Student: A tyrosine at the end of a helix marks this site on dynein light chain from the moss group Bryopsida. The target sequence is: MLDPSPSLLSRRAKLKEPSKAAEEQTLIGETDMPHLMQSHALRVASEALDSHNVTDCKEIACYIKKQFDKTYGAGWQCVTGVGFGSYITHSSGSFIHFCIGRLAVMLFKAAT

The starting binder is this nanobody: EVQLVESGGGLVQAGGSLRLSCVASGINASLEFVAWYRQPPGNERDWVATIYDEETVYADSVKGRFTVSRDNAKNTLYLQMNSLEPEDTATYYCWDVLKDIWGQGTLVTVSS

Backbone model:
């Protein structure tokens, strides 16, 4: 047995096959978040990818949403996936769309 | 290496005021993103407020009565608590969101 542990899967498993997975690449798209909040969103998403099976997009979105609820109060929503269109209304300063590899993350606080 | 120390807790009658302090110390200590939490006796921790960049968000239960301010020169965050109620009795903690560091807490007791 060459390797008793799937280290590549535990680190980057969610972006598909380890041997053909893209290098981790973070691309921030549209956002109106303050700069430090953007950094926090990226950190939380990275934590989700390190501690969850990345094929479980719903579990990743749940983790991110819950961390933001904990930090900034309830009402956060998170969507993750490979490709989706969206049009949403959000509170000022509370929207970010970014990618880590092929995984897209949209995180926002709904308008009231 | 970085430490947070809360202070300013004590016994106060309902309707009174207290100001809590959270002092950050250590190498590269800063209060970039900080949340206040409180833990009532025998209960779970409740979110109180978060300050990030130049904005502050508050839990509904304290909005209008509590105010967060920051003194960067002293590496100190303040929680001004007015119109205190017995339900505000709790140990109050500050939490450095980015470093994931908690203070040891300061006890506030509000008597009727």
């Amino acid at each position: 047995m060459l390797d008793p542990s799937p280290s590549l899967l535990s680190r980057r498993a969610k972006l598909k096959e380890p041997s053909k997975a893209a290098e981790e690449q973070t691309l921030i798209g549209e956002t109106d978040m303050p700069h430090l909040m953007q950094s926090h969103a990226l950190r939380v998403a990275s934590e989700a990818l390190d501690s969850h099976n990345v094929t479980d997009c719903k579990e990743i979105a749940c983790y991110i949403k819950k961390q933001f609820d904990k930090t900034y109060g309830a009402g956060w929503q998170c969507v993750t996936g490979v490709g989706f269109g969206s049009y949403i209304t959000h509170s000022s300063g509370s929207f970010i769309h970014f990618c880590i590899g092929r995984l897209a993350v949209m995180l926002f606080k709904a308008a009231t | 290496e970085v430490q947070l120390v809360e202070s300013g807790g004590g016994l106060v009658q309902a309707g009174g005021s207290l100001r809590l302090s959270c002092v950050a110390s250590g190498i590269n200590a800063s209060l970039e993103f900080v949340a206040w939490y409180r833990q009532p006796p025998g209960n779970e921790r409740d979110w109180v407020a978060t300050i990030y960049d130049e904005e502050t968000v508050y839990a509904d239960s304290v909005k209008g009565r509590f105010t967060v301010s920051r003194d960067n020169a002293k590496n100190t965050l303040y929680l001004q608590m007015n119109s205190l109620e017995p339900e505000d009795t709790a140990t109050y903690y500050c939490w450095d969101v980015l470093k994931d560091i908690w203070g040891q807490g300061t006890l506030v007791t509000v008597s009727s």

How do they meet?

Tutor: That tyrosine, target Tyr72, touches binder Trp47, Thr50, Tyr52 and Val57. The site also includes target Lys70 and Thr71, and a stretch from Pro34 to His40. Numbering is sequential along each chain, with no antibody scheme. All structures, and all verdicts on whether binding rises, falls or holds, are computed rather than measured. Each mutant is compared with the template, the best design so far.

Student: What does T50G do in the binder's CDR2?

Tutor: Thr50 hydrogen-bonds to the backbone of target Thr71 and rests against that residue and Tyr72. Computed binding goes down, and the mutant cannot be placed reliably. Glycine has no side chain, so it probably forfeits both the bond and the packing.

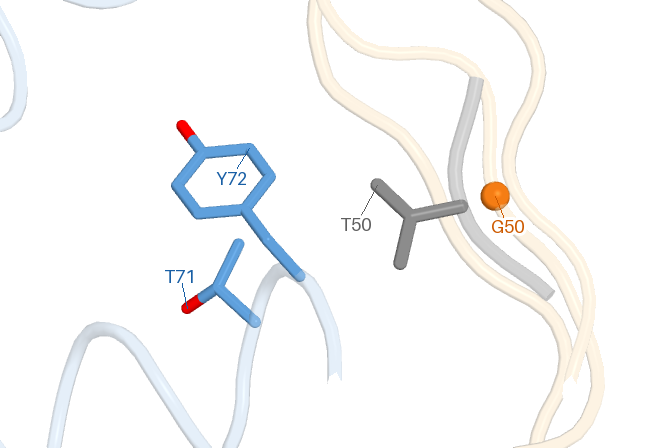
T50G laid onto the earlier pose, with the old side chain gray, the new residue orange, and target Thr71 and Tyr72 blue. Only one of the repeated predictions is pictured each time, with dashes for its possible hydrogen bonds; the description keeps to bonds found in a majority of the models.

Student: What about T56A with L98F?

Tutor: Thr56 in CDR2 has no steady contact, while Leu98 in CDR3 touches target His40. The pair is expected to help and becomes the template. Ala56 stays uninvolved, Phe98 lies against target Arg43, and binder Phe33 loses target Leu36. An aromatic ring suits arginine's flat charged group, a plausible reason, but neither substitution is tested alone.

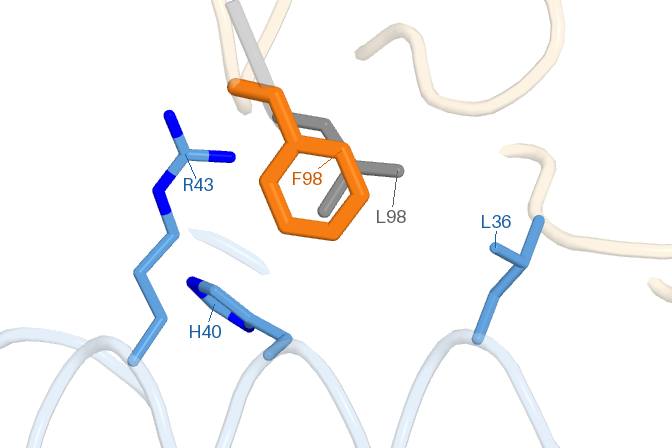
L98F with target Leu36, His40 and Arg43.

Student: And Y52M with F98I?

Tutor: In this template, Tyr52 of CDR2 has no lasting contact, and Phe98 meets target Arg43. Computed binding is about level, so the template stays. Met52 reaches target Leu36, Met37 and Tyr72, whereas Ile98 only grazes Arg43. A gain and a loss may cancel.

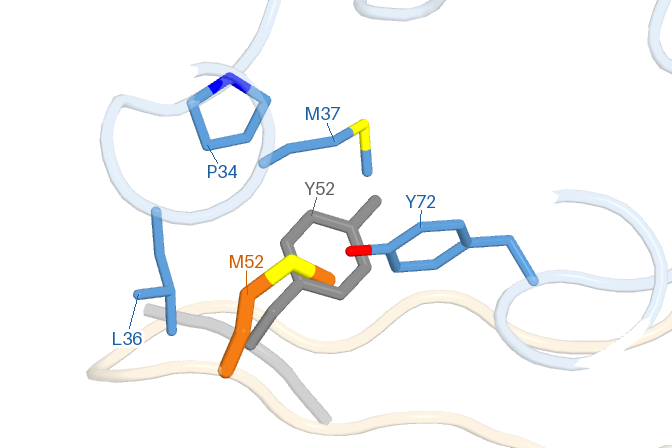
Y52M with target Pro34, Leu36, Met37 and Tyr72.

Student: How does F33S fare in CDR1?

Tutor: Phe33 now leans on target His40 and Thr71. The predicted effect is negative. Ser33 holds no steady contact, presumably because a small polar side chain cannot cover the surface that the ring does.

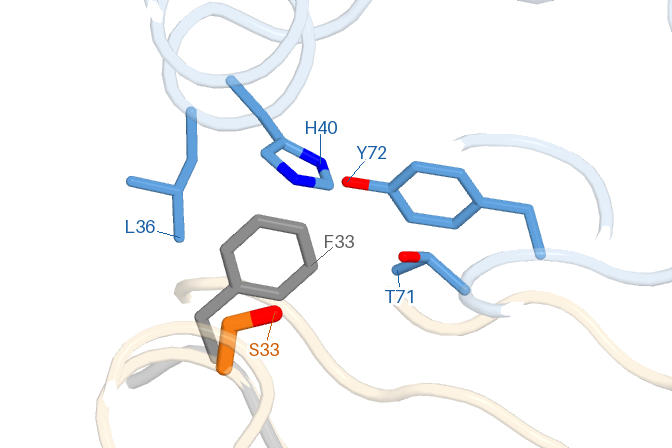
F33S with target Leu36, His40, Thr71 and Tyr72.

Student: What happens with Y52G?

Tutor: Tyr52 still lacks a steady partner. Its removal is favored by the calculation, and Gly52 enters the template. The glycine just brushes target Leu36, and binder Phe33 regains its packing on that leucine. Shedding an idle, bulky ring may let the neighboring loops settle against the target.

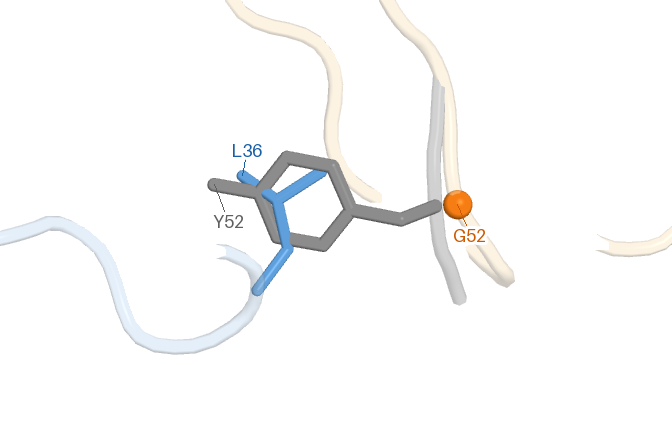
Y52G near target Leu36, with the old binder laid onto the new pose.

Student: And V57Q, in the same loop?

Tutor: Val57 nestles among target Pro34, Leu36, Met37 and Tyr72. Computed binding goes down sharply, and no dependable pose emerges. This patch is largely hydrophobic, so a longer side chain ending in a polar amide is probably a poor match.

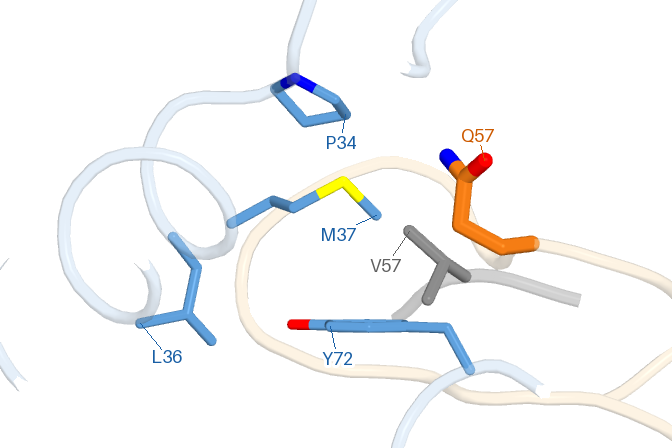
V57Q with target Pro34, Leu36, Met37 and Tyr72.

Student: What comes of T50L with E55S?

Tutor: Thr50 bonds to the backbone of target Thr71 and touches Tyr72. Glu55, also in CDR2, lies against target Leu36 and bonds to its backbone. The pair is expected to hurt badly, and the binder's placement becomes uncertain. Leucine lacks a hydroxyl and serine has less reach than glutamate, so both bonds may be lost, though the blame cannot be divided.

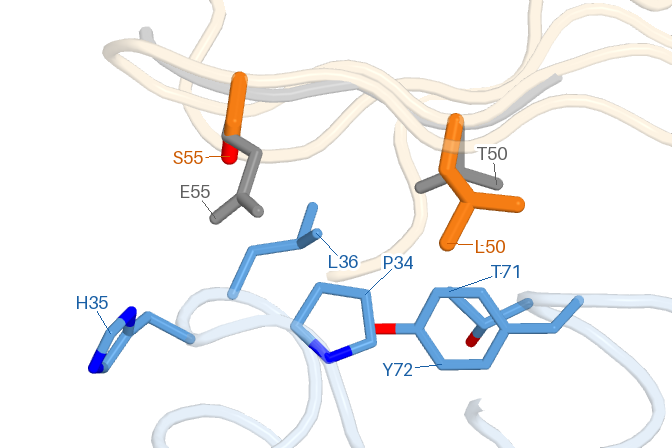
T50L and E55S laid onto the earlier pose, with target Pro34, His35, Leu36, Thr71 and Tyr72.

Student: What about T50Y with W95D?

Tutor: Thr50 has those same contacts, and Trp95 in CDR3 lies along target Lys70. This mutant is computed to be very unfavorable, with no trustworthy pose. Tyrosine may crowd the end of the target helix, while aspartate gives up tryptophan's broad face. Either could be responsible.

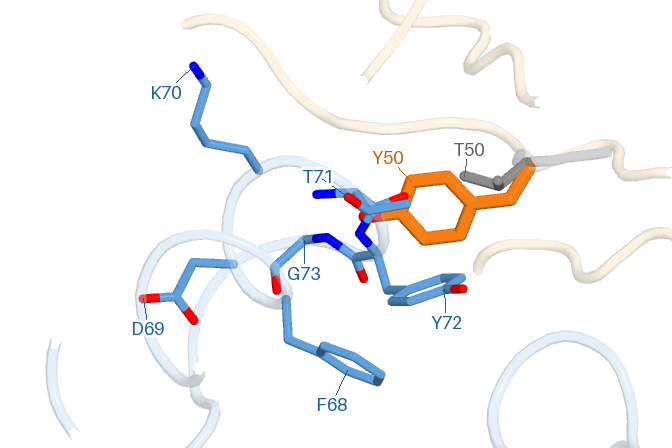
T50Y laid onto the earlier pose, with target residues Phe68 through Gly73.

Student: Does K99R matter?

Tutor: Lys99 in CDR3 makes no steady contact with the target. The predicted effect is neutral, and the template keeps lysine. Arg99 finds no partner either, as seems reasonable for a swap that preserves charge outside the contact surface.

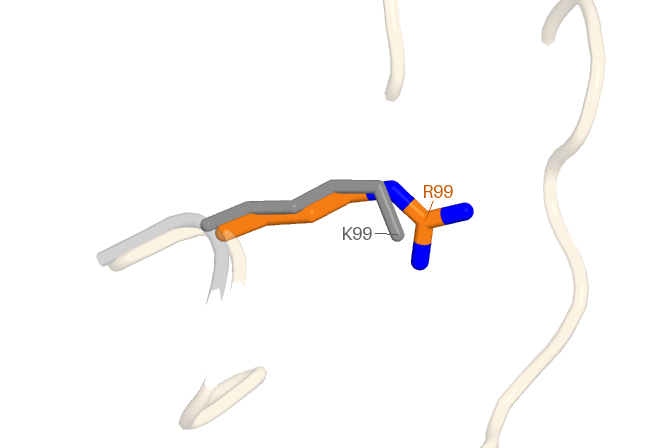
K99R, with no target residue close enough to draw.

Student: What does F33L do?

Tutor: Phe33 touches target Leu36, His40, Thr71 and Tyr72 at this stage. Computed binding goes up, making this the template. Leu33 keeps only His40 and Thr71, but binder Glu32 gains a salt bridge to target Arg43, binder Glu55 meets target His35, and binder Phe98 reaches target His40. A smaller side chain that is still hydrophobic seems to preserve packing that serine cannot, while letting other residues close in.

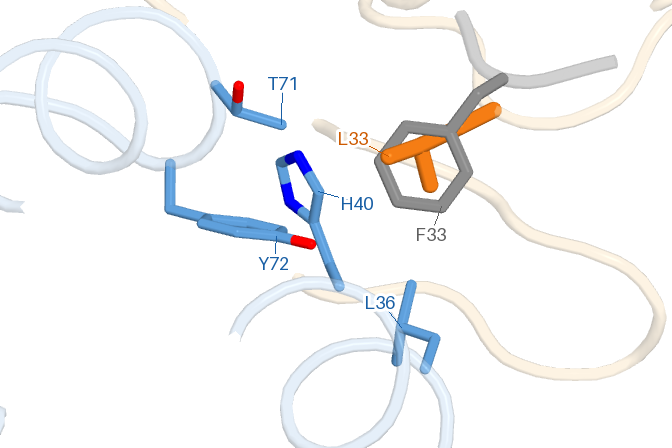
F33L with target Leu36, His40, Thr71 and Tyr72.

Student: And A35D, nearby in CDR1?

Tutor: Ala35 only skims target Thr71. Aspartate is strongly disfavored by the calculation, leaving no reliable pose. It probably pushes a charge into a tight space, where it must shed water without gaining a partner.

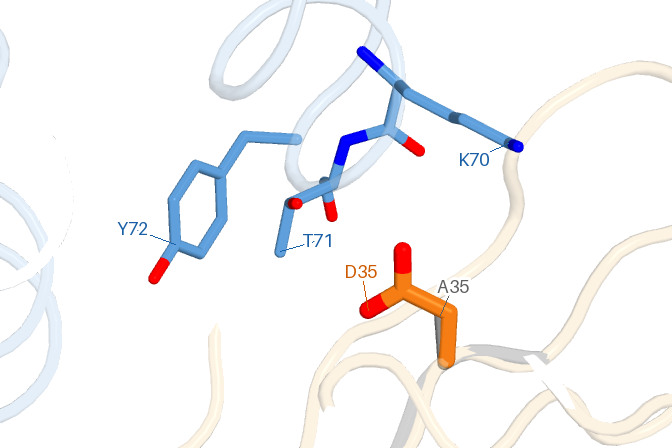
A35D laid onto the earlier pose, with target Lys70, Thr71 and Tyr72.

Student: How about E54D?

Tutor: Glu54 in CDR2 has no regular target contact. Computed binding hardly moves, and the substitution is not kept. Asp54 is equally unengaged, so the length of this acid appears to matter little.

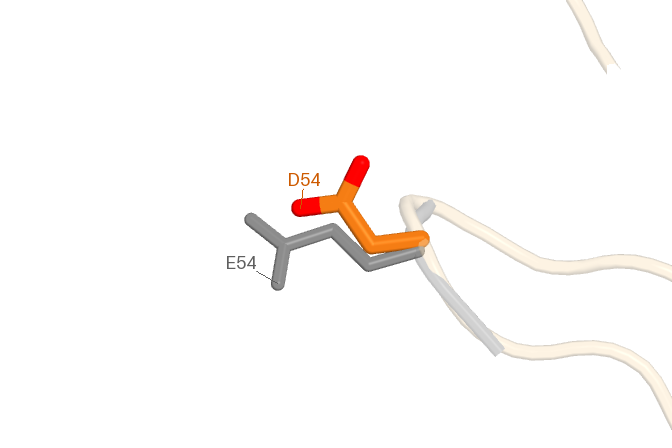
E54D, with no target residue near enough to show.

Student: What happens with G52V?

Tutor: Gly52 makes only glancing contact with target Leu36. The calculation rates the two about equal, so glycine stays. Val52 packs against target Pro34, Leu36, Met37 and Tyr72. Binder Leu33 adds target Leu36 and Tyr72, and binder Asp53 bonds to the Leu36 backbone. However, binder Glu32 loses its salt bridge and Glu55 lets go of target His35. One set of contacts is apparently traded for another.

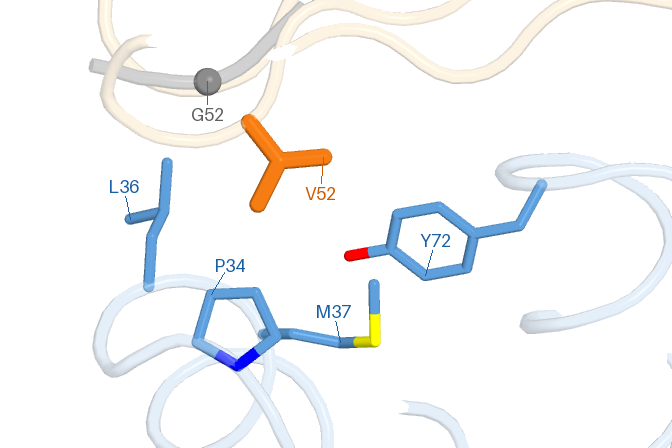
G52V with target Pro34, Leu36, Met37 and Tyr72, the old binder laid onto the new pose.

Student: And W95E?

Tutor: Trp95 rests against target Lys70. The predicted effect is strongly negative. Glu95 does form a salt bridge with that lysine, and binder Tyr37 and Val57 gain some packing. But target Thr71 loses its hydrogen bond from binder Thr50 and its contact with Val97, while binder Trp47 leaves target Gly73. Tryptophan's bulk likely supports the surrounding interface in a way that a charge pair cannot.

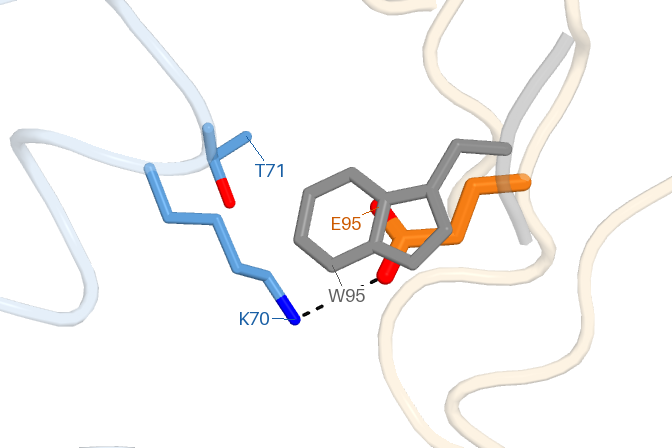
W95E with target Lys70 and Thr71.

Student: What about I51L in CDR2?

Tutor: Ile51 scarcely reaches target Leu36. The swap is expected to hurt. Leu51 has no steady contact, binder Glu32 parts from target Arg43, and binder Glu55 loses its bond and packing with target His35. Isoleucine's branching near the backbone may help hold the loop in position.

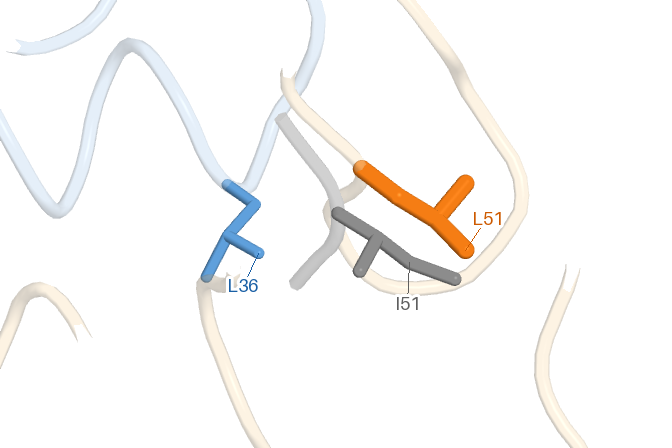
I51L with target Leu36.

Student: How does E32W fare?

Tutor: Glu32 in CDR1 forms the salt bridge with target Arg43. Computed binding goes down. Trp32 instead touches target Met1, at the tip of the chain, which is probably a poor exchange for a well-placed charge pair.

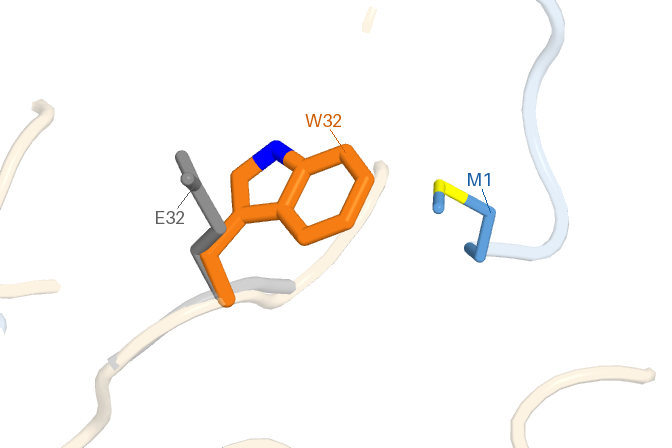
E32W with target Met1, the old binder laid onto the new pose.

Student: And A35R together with G52H?

Tutor: Ala35 lightly touches target Thr71, as Gly52 does target Leu36. The combination is computed to be highly unfavorable, and its pose is unresolved. Both substitutions add bulk, so crowding is plausible. The aspartate mutant casts suspicion on binder position 35, but histidine may contribute too.

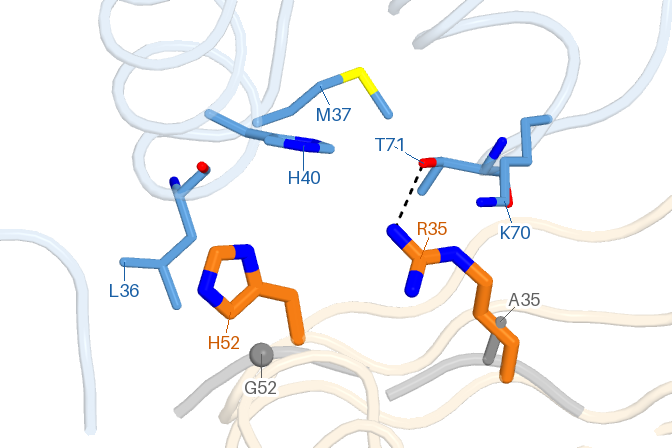
G52H and A35R with target Leu36, Met37, His40, Lys70 and Thr71.

Student: What does T50S do?

Tutor: Thr50 bonds to the backbone of target Thr71 and packs against Tyr72. Serine is disfavored by the calculation. It keeps the bond but loses the packing. Although binder Leu33 picks up target Tyr72, binder Glu55 loses its backbone bonds to target His35 and Leu36, along with its His35 packing. This suggests that threonine's methyl group matters, and that a hydroxyl alone is insufficient.

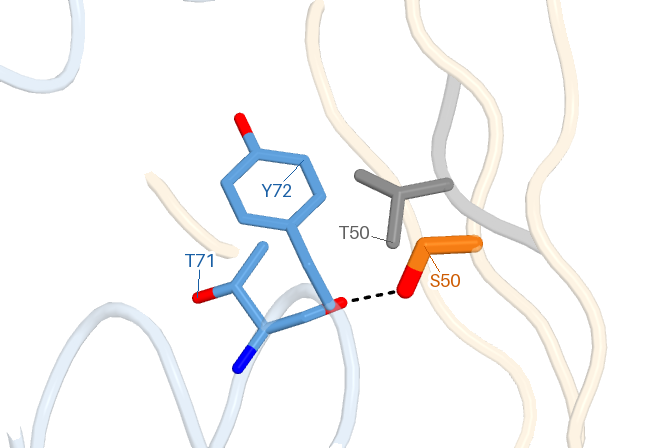
T50S with target Thr71 and Tyr72.

Student: What about I51T with V57E?

Tutor: Ile51 grazes target Leu36, and Val57 now sits on target Met37 and Tyr72. The predicted effect is negative. Thr51 has no steady contact, and Glu57 only brushes Tyr72. Binder Thr50 gains packing on target Thr71, but the binder loses Glu32's salt bridge and Glu55's hold on target His35. Polar side chains probably suit these positions poorly, though their separate effects are unknown.

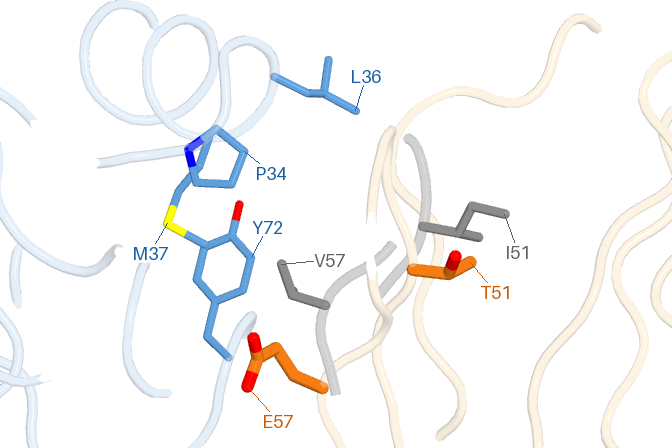
V57E and I51T with target Pro34, Leu36, Met37 and Tyr72.

Student: Which design comes out best overall?

Tutor: The template carrying F33L, Y52G, T56A and L98F. Its predicted binding is far better than that of the starting design, and its interface is modelled with confidence. Its sequence is: EVQLVESGGGLVQAGGSLRLSCVASGINASLELVAWYRQPPGNERDWVATIGDEEAVYADSVKGRFTVSRDNAKNTLYLQMNSLEPEDTATYYCWDVFKDIWGQGTLVTVSS

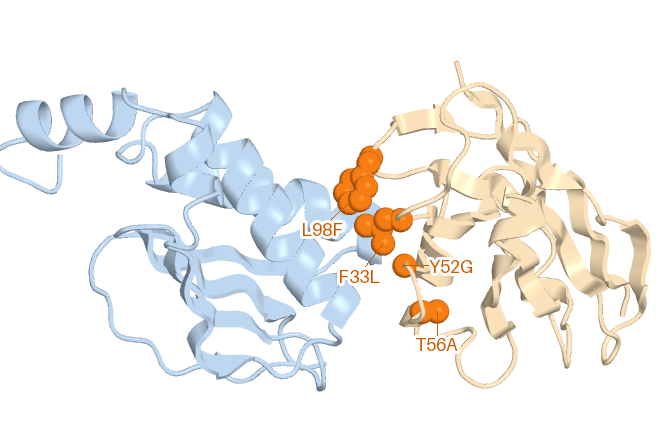
The whole final complex, with the target pale blue, the binder pale orange, and side chains that differ from the start as orange spheres.

Student: So what does this target want from a binder?

Tutor: The predictions favor a close fit around the helix end at target Lys70, Thr71 and Tyr72. Binder Tyr37, Trp47 and Thr50 hydrogen-bond to the backbone there, and threonine is preferred at 50, apparently for both its hydroxyl and its methyl. Binder Trp95 supplies a broad face for target Lys70, binder Asp100 pairs with that lysine's charge, and binder Val97 covers target Thr71.

Around that center, they favor hydrophobic side chains of suitable size: valine at binder position 57 against target Met37 and Tyr72, and leucine at 33 against target His40 and Thr71. Position 52 does best when small, with glycine and valine about equal, and isoleucine is preferred at 51. Toward the edges, an acid at 32 pairs with target Arg43. Binder Phe98 covers target His40 and Arg43, and binder Glu55 bonds to the backbone of target His35 and Leu36, although neither is tested alone.

The predictions argue against polar replacements at binder positions 33 and 57, a charge at 35, an acid in place of Trp95, and shrinking Thr50. Enlarging Thr50 is also suspect, though it is seen only in paired substitutions. A new contact, even a salt bridge, has to be weighed against the contacts it displaces.